# Tuning a minibinder against an M67 family metallopeptidase

The starting design is a 90-residue minibinder that rests its third strand, first helix and the loop between them against an M67 family metallopeptidase from Pseudomonadota. All structures and binding outcomes here are computational estimates, and none has been measured.

Target, possibly a single domain: MKLILPEALQARIETLACDAFPAECCGLMEGVRGEAAVEVLALHPARNIAPAPDRFEIQPDDHFAALRTARANGRAIVGCYHSHPGGKARPSETDRQGGGEENFVWLIAAPAGSGGPVAVAAFIYSAMSFFPMDLARPAGAGASSQ

Starting binder: GARVSAIAIVRYEGRGIRVELYLNARDGGEPLATEYVVRLHPDDSRREKEEKLRRLIRALRREARGESPAVRRAYERFLEVLREVLRELR

Here is the predicted structure of the unmutated complex.
Amino acid sequence: MKLILPEALQARIETLACDAFPAECCGLMEGVRGEAAVEVLALHPARNIAPAPDRFEIQPDDHFAALRTARANGRAIVGCYHSHPGGKARPSETDRQGGGEENFVWLIAAPAGSGGPVAVAAFIYSAMSFFPMDLARPAGAGASSQ
Amino acid sequence: GARVSAIAIVRYEGRGIRVELYLNARDGGEPLATEYVVRLHPDDSRREKEEKLRRLIRALRREARGESPAVRRAYERFLEVLREVLRELR
């Protein structure tokens, strides 16, 4: 299973993660689901309102606003991104216990500091488990940086 | 349209609670999709769990105002479930 993530959108996530360091950043990913790949077409930065640093929760108003925009564009919210400042680019135990929507993509950015570097990895949630995804670029065309 | 399905699933996970809200809107809307998943973590205080539910309730009420009557009724079913979970915490 591949995540098609345009270079510009990955760079934006990395910048957001570095700019937020040492705090966590988060947001939603708008795109389309295909049979062998999920494609990211736009980002929706959001507020993390979790009460503790080892947890992640997107503000519901930001979530619904992203849903409205994606639906207006004929697209879906295909996943989320968030950062693990100073940590690993993989789901935490809290992420695993929280679970989520079937086939939801989790992109995790792990900045080493405010200036980078940033490790990035993607996972698809399915059958109560996270499975790693291969990151790929769109074929032959630049995507919107939105 | 003529047919809207709304499903709310409450899952008890030890001392934690997860609520999953799904909506199918056939009135020109999308197929069945997740509207929201909220997790009341075992380590959240009672106050934190209550505030999380109240924020979601407020957001859903705002979202419902922009929807068709059929979808608004579906959101009211979600609100009934969330209010019941909120009462259980008290």

Binder Y36, L56, A59, L60 and E63 gather around target F64. Nearby, binder E35, D44, K52, R62 and E63 form salt bridges with target R71, R55, E57, D61 and R68, respectively.

Each mutant is built on and compared with the baseline, the best design so far. Residues belong to the binder unless marked as the target's.

## Mutant 1

In complex with the target, H to Q at position 41 with K to N at position 52 is predicted to reduce affinity sharply. H41 hydrogen-bonds to target R55, and K52 pairs with target E57. The mutant cannot be placed reliably, so the lost charge pair is only a suspect.

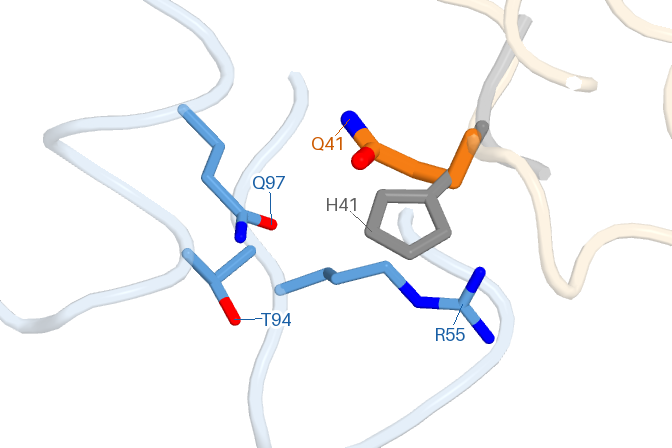
H to Q at position 41, laid onto the earlier pose, with the old side chain gray, the new orange, and target R55, T94 and Q97 blue. Only one of the repeated predictions is pictured each time, with dashes for its possible hydrogen bonds; the description keeps to bonds found in a majority of the models.

## Mutant 2

Where R to L at position 62 is made, predicted affinity plunges, and no dependable pose emerges. Leucine cannot replace arginine's salt bridge to target D61, suggesting that this pair helps anchor the helix.

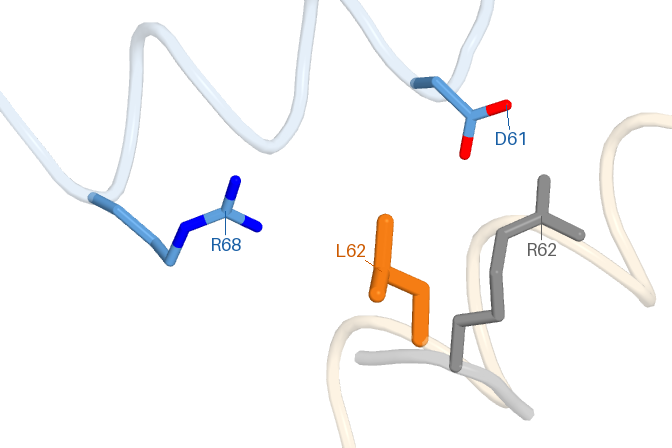
R to L at position 62, laid onto the earlier pose, near target D61 and R68.

## Mutant 3

Combining R to N at position 55, L to Y at position 56 and E to L at position 63 gives a large predicted affinity loss. The original residues touch target I49, F64 and R68. Crowding or a lost salt bridge could be responsible, but the mutant's placement is too uncertain to tell.

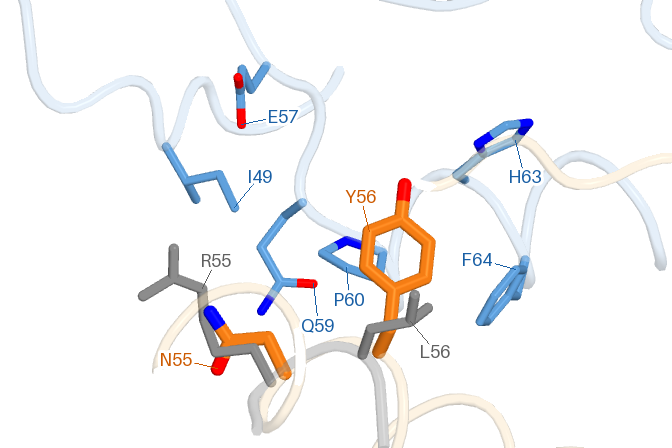
L to Y at position 56 and R to N at position 55, with target I49, P60 and F64.

## Mutant 4

Introducing E to Q at position 35 and H to F at position 41 increases predicted affinity, and both carry forward. Position 35 trades a salt bridge with target R71 for contact with target E101. F41 loses histidine's hydrogen bond but lies against target R55 and T94. Elsewhere, D43 gains a salt bridge to target R55. Better packing may outweigh the lost polar contacts, though neither mutation is tested alone.

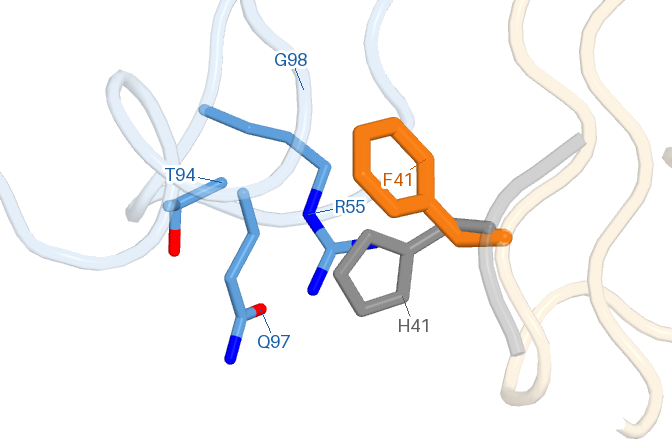
H to F at position 41, with target R55, T94, Q97 and G98.

## Mutant 5

For the bound complex, A to S at position 59 is computed to be strongly affinity-reducing. Serine keeps alanine's contacts with target P60 and F64 and adds a hydrogen bond to target D61. Burying a hydroxyl in this greasy patch probably costs more than the bond repays.

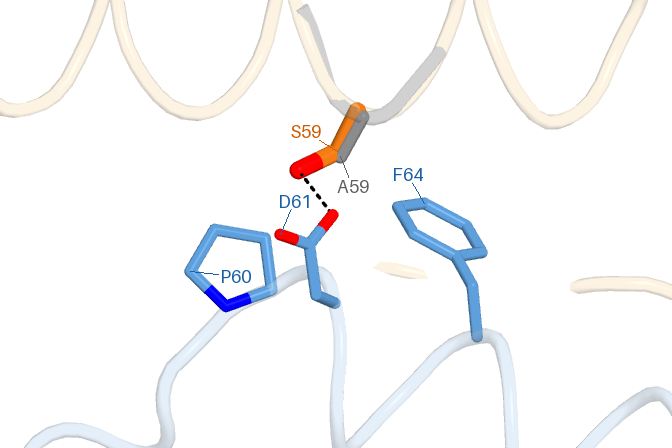
A to S at position 59, with target P60, D61 and F64.

## Mutant 6

With E to L at position 30 and L to E at position 60, predicted affinity falls steeply, leaving no trustworthy pose. E30 only grazes target R71, whereas L60 sits against target F64. Putting a charge beside that ring is the likelier cause.

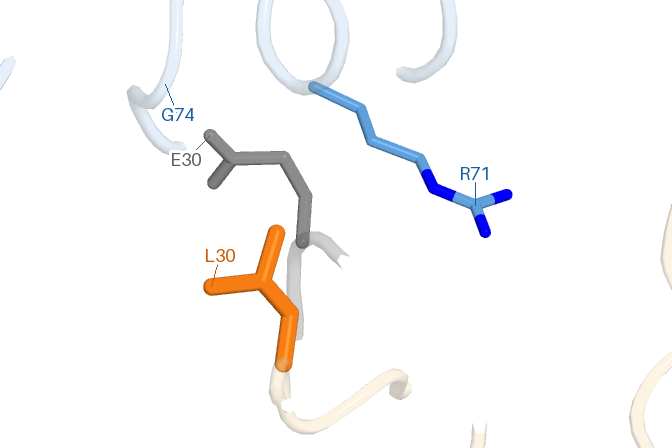
E to L at position 30, laid onto the earlier pose, near target R71 and G74.

## Mutant 7

L to I at position 32 yields a predicted affinity gain and joins the baseline. Both side chains lean on target R71. Meanwhile, R18 gains a hydrogen bond to the target G100 backbone, and Y36 loses contact with target P60. Beta-branched isoleucine may suit the strand better, but the local contact does not explain the gain.

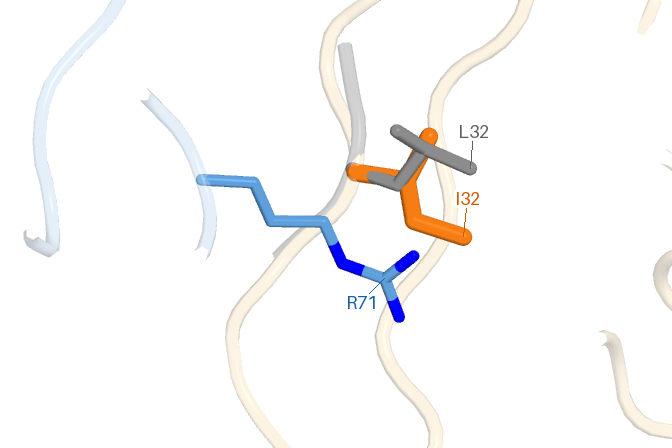
L to I at position 32, beside target R71.

## Mutant 8

Introducing P to H at position 31 and R to N at position 39 decreases predicted affinity. Position 31 has little contact either way. R39 hydrogen-bonds to the target backbone at F56 and G99, while asparagine bonds only at target G98, so arginine's reach may matter.

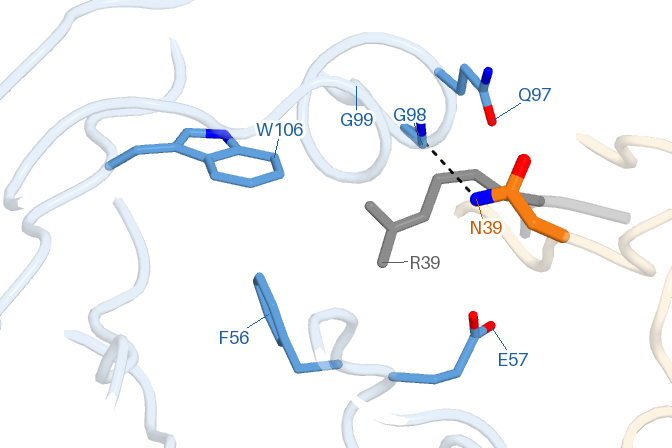
R to N at position 39, with target F56, G98 and G99.

## Mutant 9

Together, V to I at position 19, V to I at position 37 and D to E at position 44 are predicted to be strongly affinity-reducing. Position 19 stays off the interface. I37 loses valine's backbone hydrogen bond to target E101. Position 44 gives up its salt bridge with target R55 and approaches target E57, where like charges probably repel.

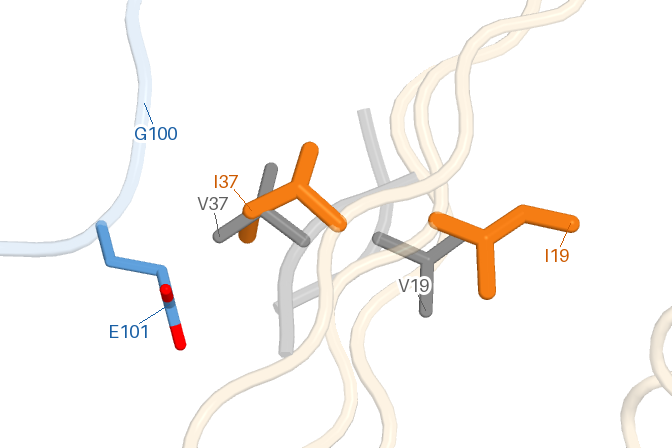
V to I at positions 37 and 19, with target G100 and E101.

## Mutant 10

Where E to M at position 13, R to L at position 18 and E to Y at position 63 are made, predicted affinity climbs. All three enter the baseline. M13 settles against target M128, which glutamate only brushed. L18 exchanges arginine's hydrogen bonds for packing against target G99. Y63 still touches target F64 and R68, with a backbone hydrogen bond to the latter replacing the salt bridge. Added nonpolar contact plausibly helps, though the mutations' contributions cannot be separated.

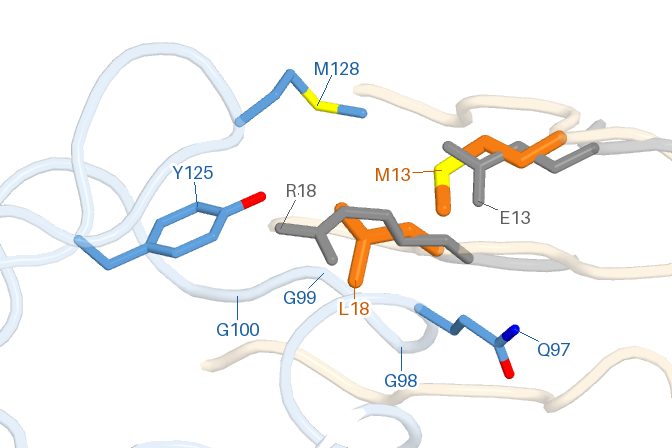
R to L at position 18 and E to M at position 13, with target G99, Y125 and M128.

## Mutant 11

D to E at position 43 with K to M at position 52 brings a predicted affinity loss. E43 keeps the salt bridge to target R55. M52 touches target I49 and E57 but cannot pair with the latter's charge, which seems the likelier problem.

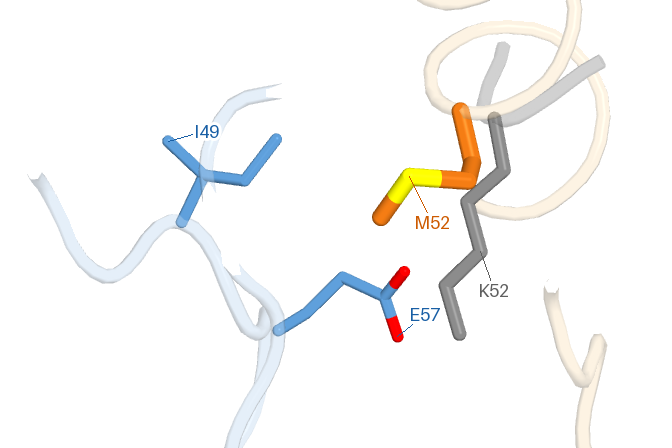
K to M at position 52, with target I49 and E57.

## Mutant 12

Introducing T to H at position 34 lowers predicted affinity. Threonine skims target F64 and L67. Histidine rests against target L67, but Y36 loses contact with target P60. The ring may fit awkwardly, though these contacts offer no clear cause.

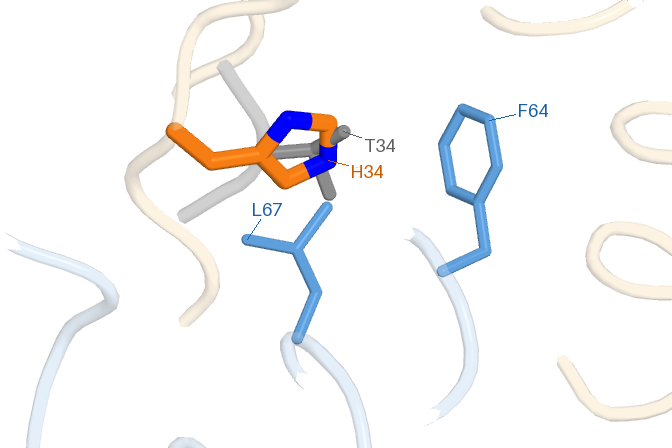
T to H at position 34, with target F64 and L67.

## Mutant 13

In the complex, T to H at position 34, V to I at position 37 and D to E at position 44 are jointly modelled as affinity-reducing. H34 again meets target L67, and I37 loses contact with target G100. E44 keeps its bridge to target R55 but sits near negatively charged target E57. Any of these could contribute.

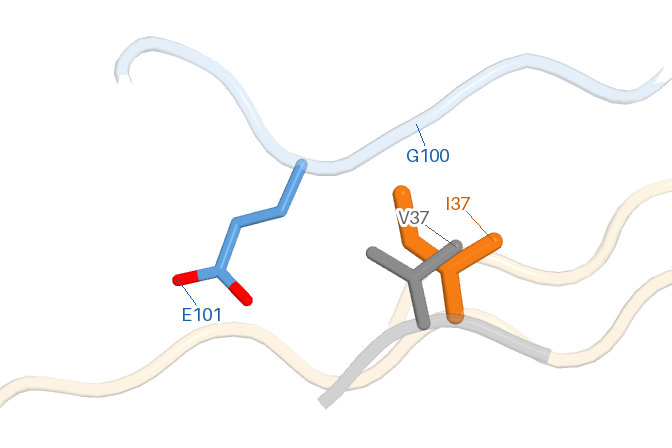
V to I at position 37, with target G100 and E101.

## Mutant 14

With V to I at position 19, T to H at position 34 and Y to A at position 63, predicted affinity drops. I19 makes no lasting contact, and A63 keeps target F64 but loses target R68. H34, again against target L67, is unfavorable alone, so the cost of removing tyrosine is unclear.

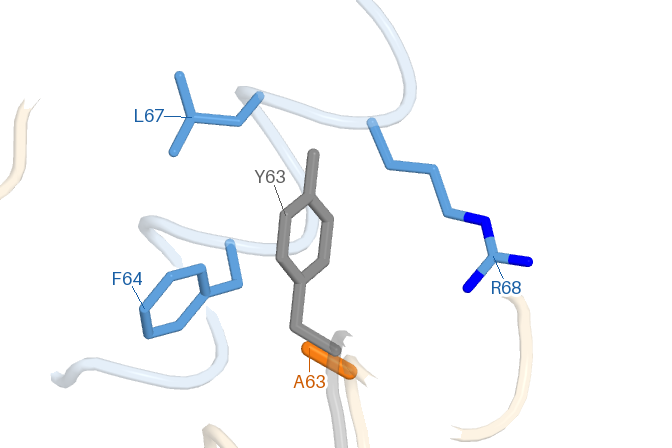
Y to A at position 63, with target F64, L67 and R68.

## Mutant 15

A to K at position 33, T to H at position 34 and R to E at position 54 produce a predicted affinity loss. Neither new charge engages the target steadily, and M13 leaves target M128. Histidine, still against target L67, may be enough to explain the result.

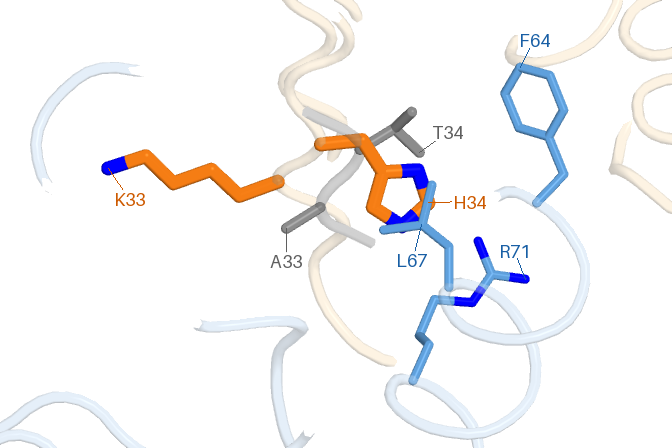
T to H at position 34 and A to K at position 33, with target F64, L67 and R71.

## Mutant 16

Introducing L to Q at position 56 and A to L at position 59 greatly decreases predicted affinity. Both positions leave target F64 for target P117 as the binder adopts a different pose. Polarity at 56, bulk at 59 or both probably spoil the original fit.

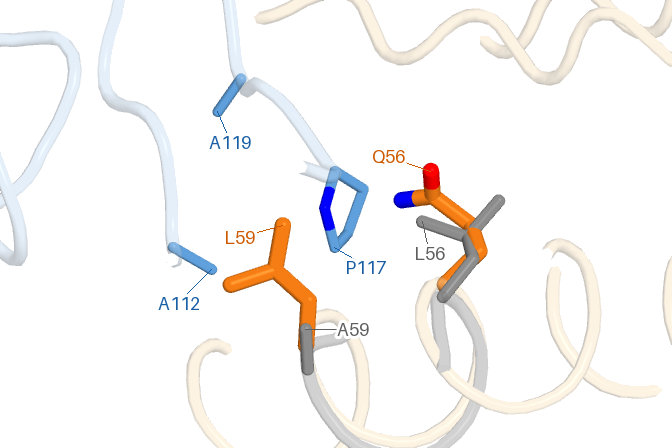
A to L at position 59 and L to Q at position 56, with the old binder laid onto the new pose near target A112, P117 and A119.

## Mutant 17

For the complex, L to R at position 18, Q to R at position 35 and Y to Q at position 63 are predicted to be roughly affinity-neutral, so the baseline stays. R18 trades packing for hydrogen bonds to target G98 and Y125, R35 adds a salt bridge to target E101, and Q63 hydrogen-bonds to target R68. The cost of shedding water may offset these polar gains.

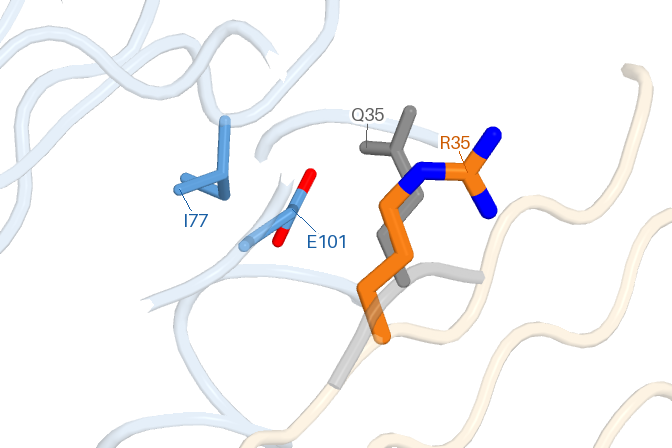
Q to R at position 35, with target I77 and E101.

## Mutant 18

Where V to I at position 37 is made alone, predicted affinity declines. Contact with target G100 and E101 persists, but R39 loses its hydrogen bond to target F56, and M13 leaves target M128. The extra carbon may nudge the sheet out of place.

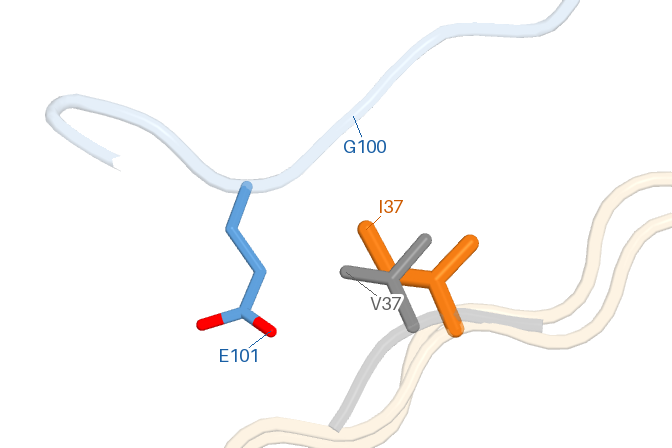
V to I at position 37, beside target G100 and E101.

## What the predictions favor

The best design is mutant 10, which inherits the mutations of mutants 4 and 7 and is predicted to bind far better than the start, with a confidently modelled interface.

Final binder: GARVSAIAIVRYMGRGILVELYLNARDGGEPIATQYVVRLFPDDSRREKEEKLRRLIRALRRYARGESPAVRRAYERFLEVLREVLRELR

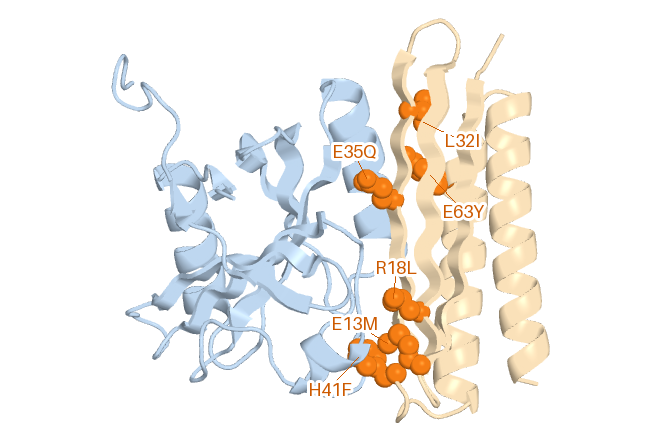
The final complex, with the target pale blue, the binder pale orange and side chains that differ from the start as orange spheres.

The predictions favor a hydrophobic cluster around target F64, built from Y36, L56, A59, L60 and Y63, with position 59 small and nonpolar. Around it they favor complementary charges: K52 and R62 for target E57 and D61, and D43 and D44 for target R55.

Along the sheet, they prefer isoleucine at 32, threonine over histidine at 34, valine over isoleucine at 37, and probably a long arginine at 39. Q35 and the packing residues M13, L18, F41 and Y63 are supported only in combination.

The changes to avoid appear to be polar groups at 56, 59 or 60, lost positive charges at 52 or 62, and extra bulk at 34 or 37, even when the mutation adds a contact.